The starting design was a 68-residue minibinder with two helices, both lying along a mostly helical face of a flagellar basal body rod protein from Desulfuromonadaceae.

Starting binder: DEELKEFLKSHLEATYEMVMTEAKKEFEELKSAPGGLSKKEDEKIEKIMKKMDEIYEEAMKEIEENNQ

Target, possibly a single domain of the protein: MIKALDVSIMGLKAMETRMSATANNLANVNTDGYKKDRVTLSENQHGGVNATAAKVNTPGATVEDQGTTRELSNVDIAEEITDTIPTRAGYSANLKMLQAQDELTGTLLDIKK

A model of the two together, with the target as the first chain:
Amino acid sequence: MIKALDVSIMGLKAMETRMSATANNLANVNTDGYKKDRVTLSENQHGGVNATAAKVNTPGATVEDQGTTRELSNVDIAEEITDTIPTRAGYSANLKMLQAQDELTGTLLDIKK
Amino acid sequence: DEELKEFLKSHLEATYEMVMTEAKKEFEELKSAPGGLSKKEDEKIEKIMKKMDEIYEEAMKEIEENNQ
């Protein structure tokens, strides 16, 4: 198996993890007290991508309603949507590259018989 | 975020270079092996490598254009 295939697969998994965190954040935008997930992407020593997920504990907005205090989620819909655009583009781009790489690898292996 | 976009572009570029370097090395090894490559095999590999270039350019544009 070619090293570049492994690197591409790691990148796809990392970007999928980031997109899943965004989906979870959006699903909980109206959940009082919810703290959003943030996935940080970083390159490892083999050229692959690692995804590290953590809760962001920044306080959400506080609202008062007739003596009752509510803390809203700290999710910002516009921010989450904006962050999704480049991540989805990166995922799509890397998937296309992986498919082409797989075709090339299969052809080379077929010839080596 | 601009930092995320630049990271994704840098990763795609690095992955592309890695793929093409590995592929060119294996292509040259096959050409040098006893018997070499048939014309059909050589043309098939060249077509796929050209397709890789086209896919890379399209993919890079996708990352760049989808920040709006």

Binder helix 1 began with Leu4, Phe7, Leu8 and His11 against a patch that included target Met15, Leu41, Val49 and Pro86. It then followed the target's long C-terminal helix out to Lys112, which formed a salt bridge with binder Glu26. Helix 2 ran back the other way, setting binder Ile48 against target Leu104 and pairing binder Lys51 and Glu62 with target Glu103 and Lys96, respectively.

All structures and binding outcomes here are predictions from a modeled interface, not measurements. Each round made mutations in the best binder so far, which I'll call the reference.

When Met18Phe/Glu26Ser was introduced in round 1, predicted binding weakened. Binder Phe18 kept methionine's contacts with target Ala4 and Val7 and added Lys3. Binder Ser26, however, lost the salt bridge to target Lys112 and only grazed Leu108. Either the bulkier ring or the reduced contact at position 26 could have been responsible, and the starting design remained the reference.

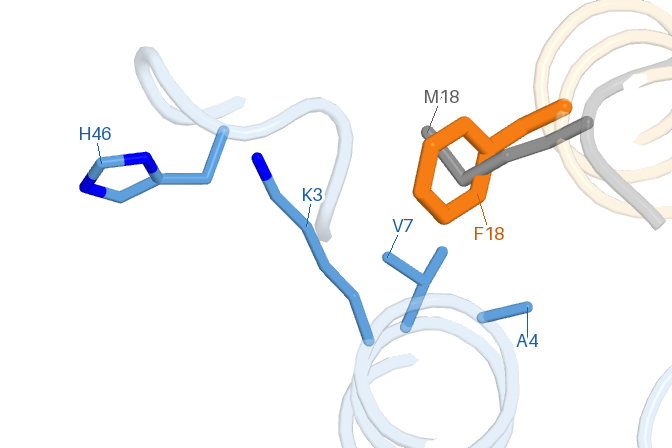
Met18Phe, with the old side chain in gray, the new one in orange, and target Lys3, Ala4, Val7 and His46 in blue. These views use one predicted model apiece and draw its polar contacts as dashes; the text counts only contacts that most of the models share.

In the Leu12Tyr/Glu26Phe/Glu41Leu variant of round 2, the binder's computed hold on the target was far weaker. The complex could not be modeled reliably, so there were no new contacts to read. Binder Leu12 had rested against target Ala93 and Met97, where tyrosine may have been too large, but two glutamates also turned hydrophobic at the same time. All three mutations were dropped.

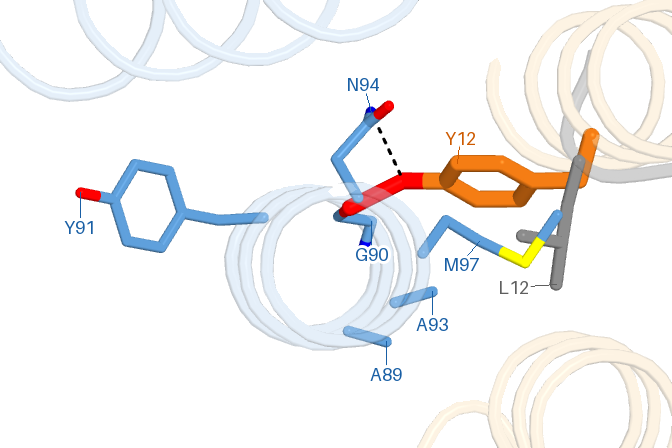
Leu12Tyr among target residues including Gly90, Ala93, Asn94 and Met97.

Think of Leu30Trp, in round 3, as a neutral mutation for predicted binding. The tryptophan kept leucine's contacts with target Ile111 and Lys112 and also reached Leu108, while binder Glu26 lost touch with that same residue. The larger ring may simply have traded one contact for another, and leucine stayed.

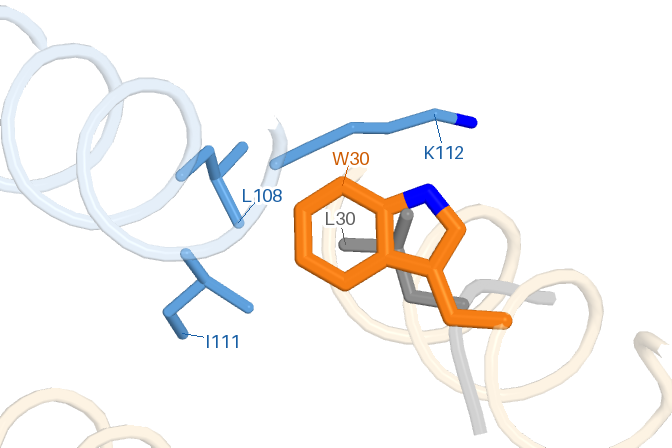
Leu30Trp beside target Leu108, Ile111 and Lys112.

Round 4 set Leu8Met/Ile48Leu against the reference, and modeled binding was equivalent. Binder Met8 added target Thr87 to its existing neighbors, and binder Leu48 met target Glu103, Leu104 and Thr107 just as isoleucine had. Both swaps preserved hydrophobic character and approximate size, which probably explains the tie. Neither was kept.

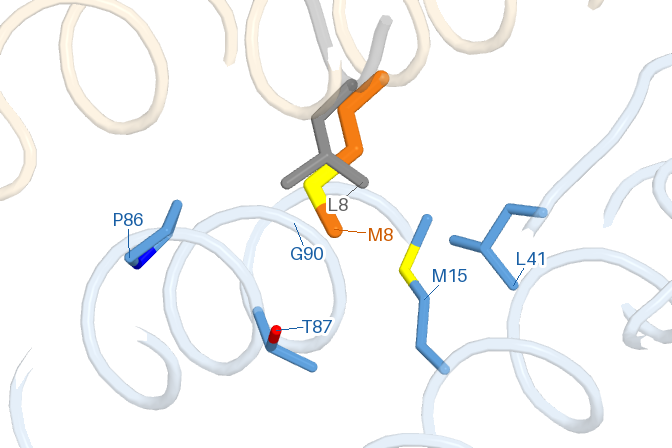
Leu8Met with target Met15, Leu41, Pro86, Thr87 and Gly90.

Benchmarked against the reference, round 5's Glu26Gln/Pro34Tyr ranked higher for predicted binding. Binder Gln26 gave up the salt bridge but stayed against target Leu108. Binder Pro34 had made no lasting contact, whereas tyrosine lay against target Lys112 and Lys113 and hydrogen bonded to the latter's backbone. Extending the interface, or removing a proline from a helix, may have helped, though neither mutation was tested alone. This pair was carried forward.

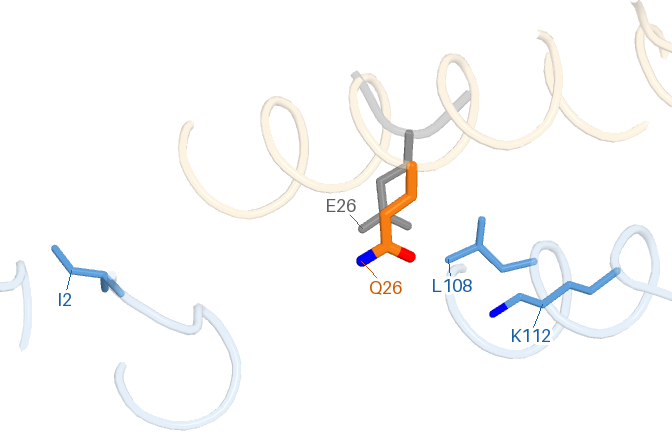
Glu26Gln near target Ile2, Leu108 and Lys112.

When Val19Ser/Glu41Gln/Ile48Val went into that design in round 6, computed binding improved, making it the new reference. Binder Val19 had leaned on target Ala4 and Gln101, and serine instead hydrogen bonded to Gln101, a natural pairing of hydroxyl and amide. Binder Gln41 and Val48 kept their predecessors' partners. Nearby, binder Glu22 gained a hydrogen bond to the backbone of target Ala4. Better polar matching is a plausible explanation, but the credit belongs to the three mutations together.

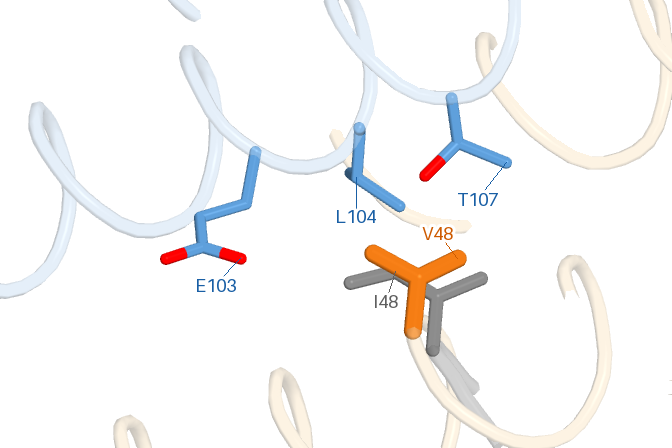
Ile48Val facing target Glu103, Leu104 and Thr107.

In round 7's Ser10Ala variant, the binder's predicted hold was essentially unchanged. Neither side chain made a persistent contact with the target. Alanine generally favors a helix more than serine does, but that brought no evident benefit here, and serine was retained.

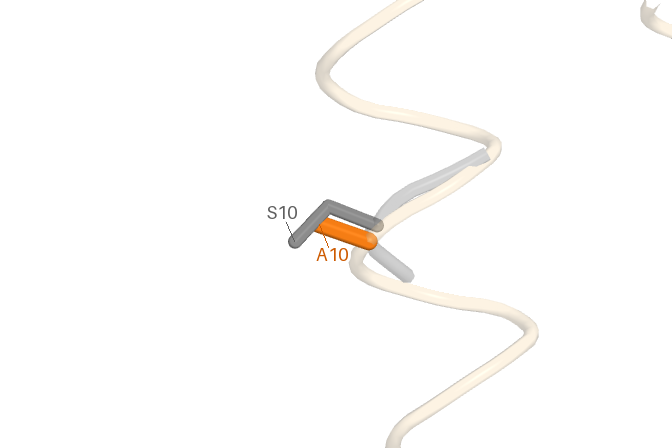
Ser10Ala, with no target residue close enough to be drawn.

Round 8's Glu22Tyr/Asn67Pro amounted to a downgrade in modeled binding and was discarded. Binder Tyr22 rested against target Met1 instead of hydrogen bonding to the backbone of Ala4, and binder Met18 lost target Ile2. Pro67, in the binder's tail, only brushed target Ile85, where asparagine had had no steady partner. The lost hydrogen bond was a reasonable suspect, although this round alone could not separate the mutations.

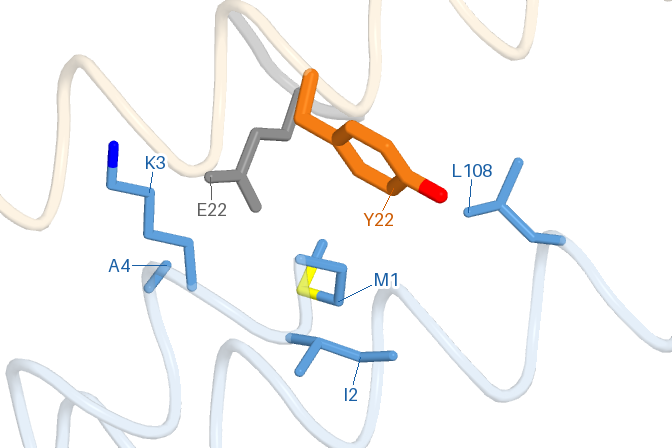
Glu22Tyr with target Met1, Ile2, Lys3, Ala4 and Leu108.

Gln26Asp versus the reference, in round 9, came out stronger in predicted binding and was adopted. Both side chains touched target Leu108, and no salt bridge appeared, so the contacts do not explain the gain. A short acidic side chain might suit the lysine-bearing end of the target, but that is only an inference.

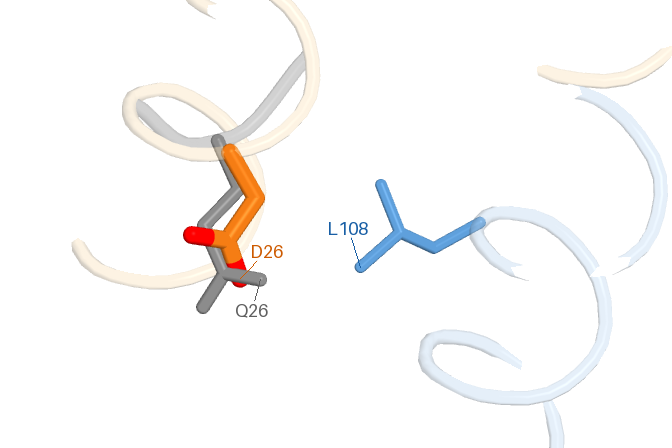
Gln26Asp next to target Leu108.

Compared with the updated reference, His11Asn ranked lower for computed binding in round 10. The histidine had touched target Val7 and Val49 while hydrogen bonding to Asn94, linking separate stretches of the target. Asparagine exchanged all of that for a hydrogen bond to the backbone of target Gly47. In these surroundings the smaller side chain apparently could not span the site, and the reference was left as it was.

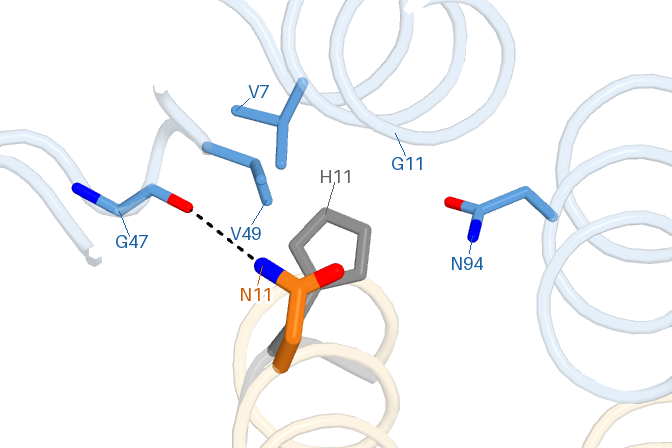
His11Asn amid target Val7, Gly11, Gly47, Val49 and Asn94.

When Glu22Tyr was introduced alone in round 11, predicted binding weakened sharply. The glutamate had lain against target Lys3 and hydrogen bonded to the backbone of Ala4, whereas tyrosine again settled against target Met1. This time the loss could be assigned to binder position 22. A carboxylate is a good acceptor for an exposed backbone NH, and an aromatic contact seemed a poor substitute. Glutamate stayed.

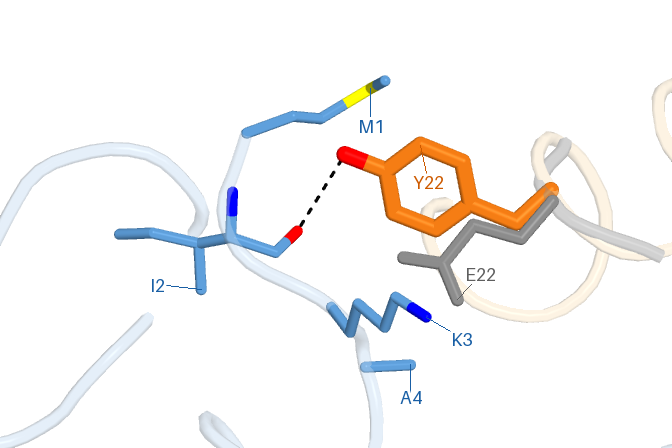
Glu22Tyr alongside target Met1, Ile2, Lys3 and Ala4.

In the Phe7Pro/His11Asn/Thr15Ala variant of round 12, the binder's modeled hold was stronger. Binder Pro7 kept only target Leu41 from the broad patch phenylalanine had covered, and binder position 15 switched from target Met97 to Val7. Binder Asn11 now touched target Val49 and hydrogen bonded to both Asn94 and the backbone of Val7. Binder Leu8, Leu12 and Ala14 also picked up target Leu41, Asn94 and Gly47, respectively.

The same asparagine that had cost predicted binding by itself therefore behaved differently in company. Smaller neighbors one turn away on each side may have let the helix settle where the amide could reach its partners. All three mutations entered the reference.

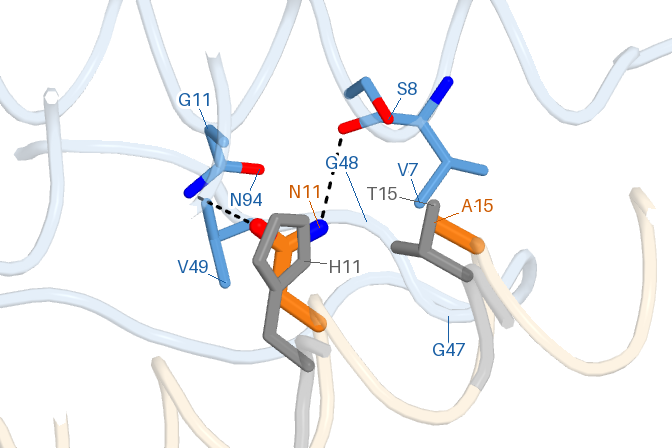
His11Asn and Thr15Ala with target residues including Val7, Gly47, Val49 and Asn94.

Think of round 13's Ala23Tyr/Asp26Glu as a step down in predicted binding. Binder Ala23 had touched only target Leu104, while tyrosine also reached Gln101, Thr105 and Leu108, hydrogen bonding to Thr105 and the Gln101 backbone. Binder Glu26 still met target Leu108. On helix 2, though, binder Val48 lost target Thr107, and binder Lys51 fitted less closely against target Glu103. The ring may have disturbed the overall seating, and giving up aspartate may have carried its own cost. Despite the added contacts, the pair was rejected.

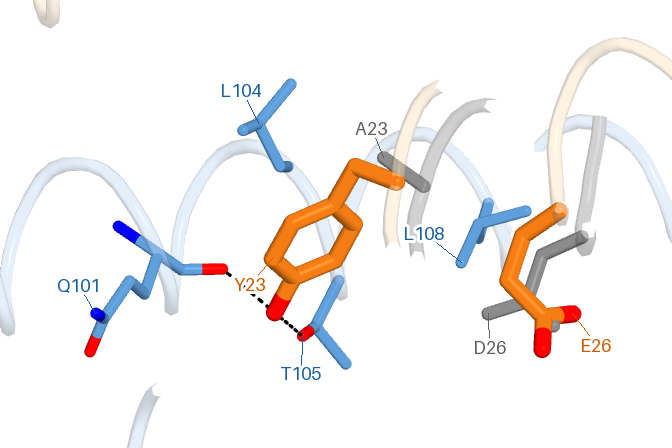
Ala23Tyr and Asp26Glu opposite target Gln101, Leu104, Thr105 and Leu108.

Round 14 put Ala23Pro/Leu30Met against the reference, and computed binding was far weaker. Binder Pro23 still touched target Leu104, but binder Met30 lost target Leu108, and binder Glu22 lost its bond to the target backbone. Proline lacks the NH needed in the middle of a helix, so distortion of helix 1 is a likely, though unisolated, cause. Neither mutation was kept.

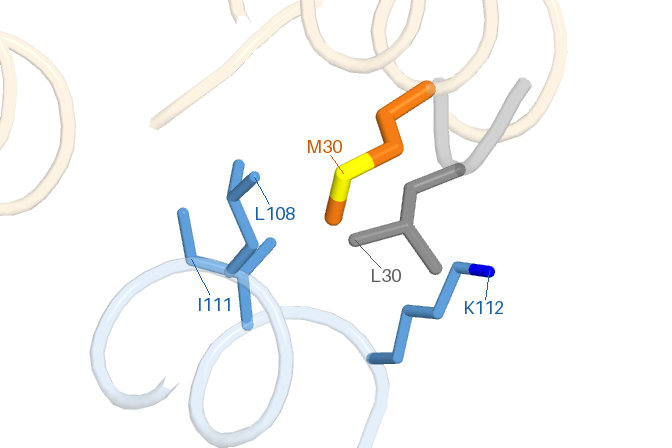
Leu30Met with target Leu108, Ile111 and Lys112.

Benchmarked against the reference in round 15, Leu12Ala/Tyr34Leu/Lys51Gln ranked far lower for predicted binding and was set aside. No dependable placement of the binder emerged, leaving only the old contacts as clues. Binder Leu12 had sat against target Ala93 and Asn94, binder Lys51 had formed a salt bridge with target Glu103, and binder Tyr34 by then only skimmed the target. Removing hydrophobic bulk and a charge pair together may have been too much.

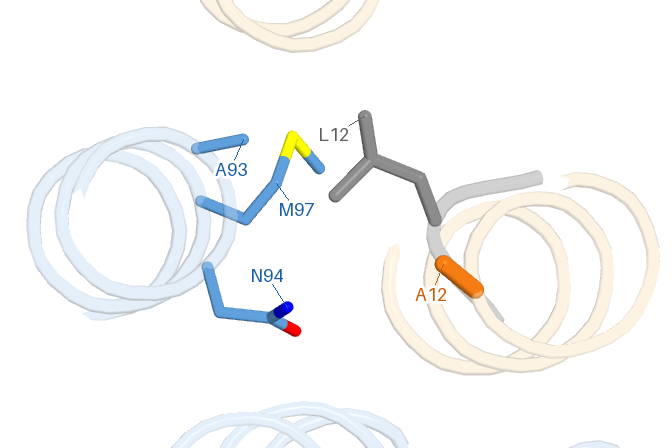
Leu12Ala, with the variant laid onto the earlier design's pose, near target Ala93, Asn94 and Met97.

When Tyr34Trp/Val48Met/Ala59Met was introduced in round 16, modeled binding fell steeply. Binder Trp34 made fuller contact with target Ile111 and Lys112, and binder Met59 reached target Lys96 as well as Ala93. However, binder Met48 and Phe27 both lost target Thr107, and binder Leu30 lost target Leu108. Three larger side chains may have propped the binder away from the target helix, and none was carried forward.

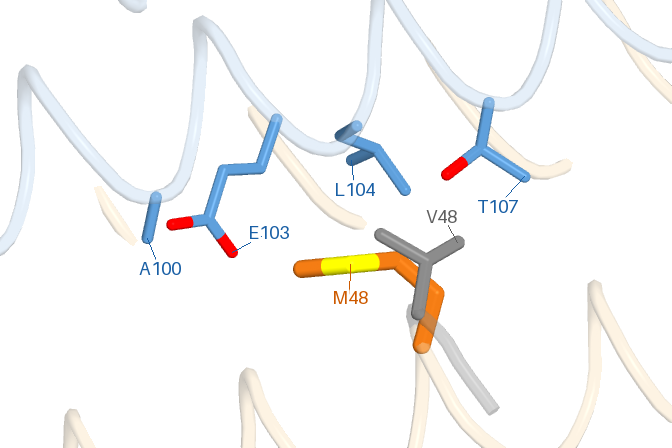
Val48Met beside target Ala100, Glu103, Leu104 and Thr107.

In round 17's Phe27Leu/Val48Lys variant, the binder's expected hold was weaker. Binder Phe27 had covered target Thr107, Leu108 and Ile111, whereas leucine scarcely reached Leu108. Binder Lys48 formed a salt bridge with target Glu103 but lost Thr107, and the bridge from binder Lys44 to target Asp110 disappeared. The new charge pair apparently did not make up for those losses, so the reference stood.

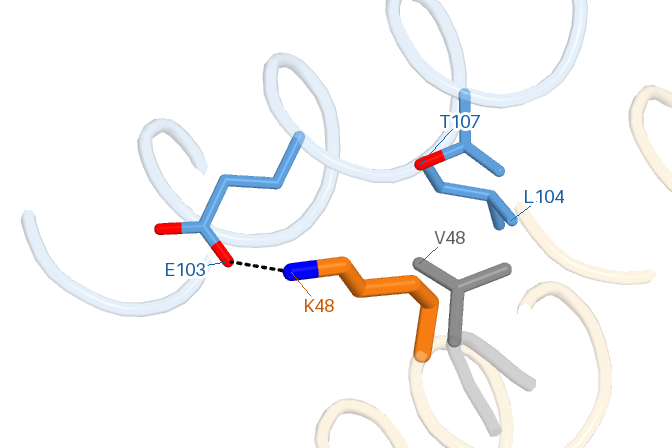
Val48Lys facing target Glu103, Leu104 and Thr107.

Leu8Met, in round 18, proved neutral for predicted binding and was not adopted. Methionine kept target Met15 but let go of Leu41 and Gly90, while distant binder Tyr34 sat more firmly against target Ile111 and Lys112. As in round 4, binder position 8 seemed to tolerate either hydrophobic side chain.

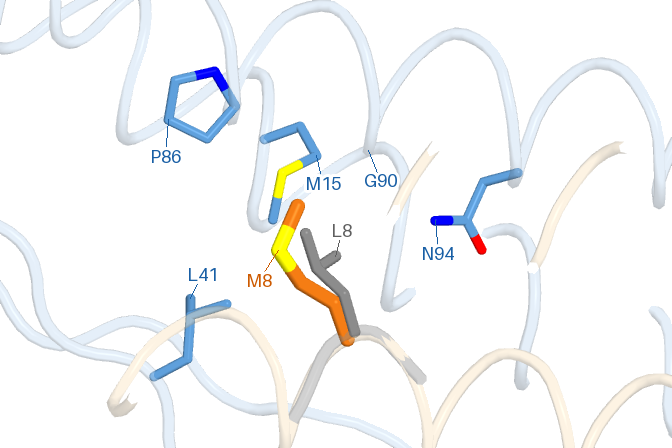
Leu8Met among target Met15, Leu41, Pro86, Gly90 and Asn94.

The best design overall was the one from round 12, carrying Phe7Pro/His11Asn/Thr15Ala/Val19Ser/Glu26Asp/Pro34Tyr/Glu41Gln/Ile48Val relative to the start. Its predicted binding was far better than the starting design's, and its interface was modeled with confidence.

Final binder: DEELKEPLKSNLEAAYEMSMTEAKKDFEELKSAYGGLSKKQDEKIEKVMKKMDEIYEEAMKEIEENNQ

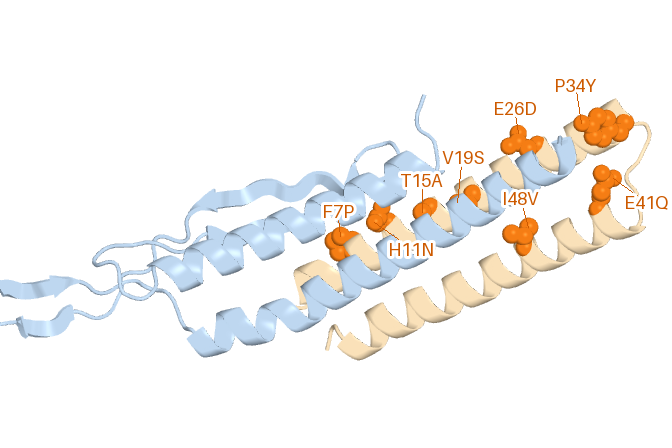
The final complex, with the target in pale blue, the binder in pale orange, and side chains that differ from the start as orange spheres.

Taken together, the predictions favored a closely fitted hydrophobic face along the target's long helix. On the binder, that meant Leu12 against target Ala93, Phe27 and Leu30 over target Leu108 and Ile111, and compact side chains at 23, 48 and 59, although most of that evidence came from combined mutations. Binder Lys44, Lys51 and Glu62 lined this face with salt bridges to target Asp110, Glu103 and Lys96, and binder position 8 accepted leucine or methionine against target Met15.

The clearest individual preferences in the binder were glutamate at 22, bonded to the backbone of target Ala4, and aspartate over glutamine at 26. Binder Ser19, facing target Gln101, was favored as part of a group. Binder position 11 did best with a polar side chain reaching target Asn94, either histidine or an asparagine accompanied by binder Pro7 and Ala15. The predictions went against tyrosine at 22 and against combinations that put proline or tyrosine at 23, lengthened 48 to methionine or lysine, shrank 27, or greatly resized 12. Extra contacts from a larger side chain were not enough on their own to improve predicted binding.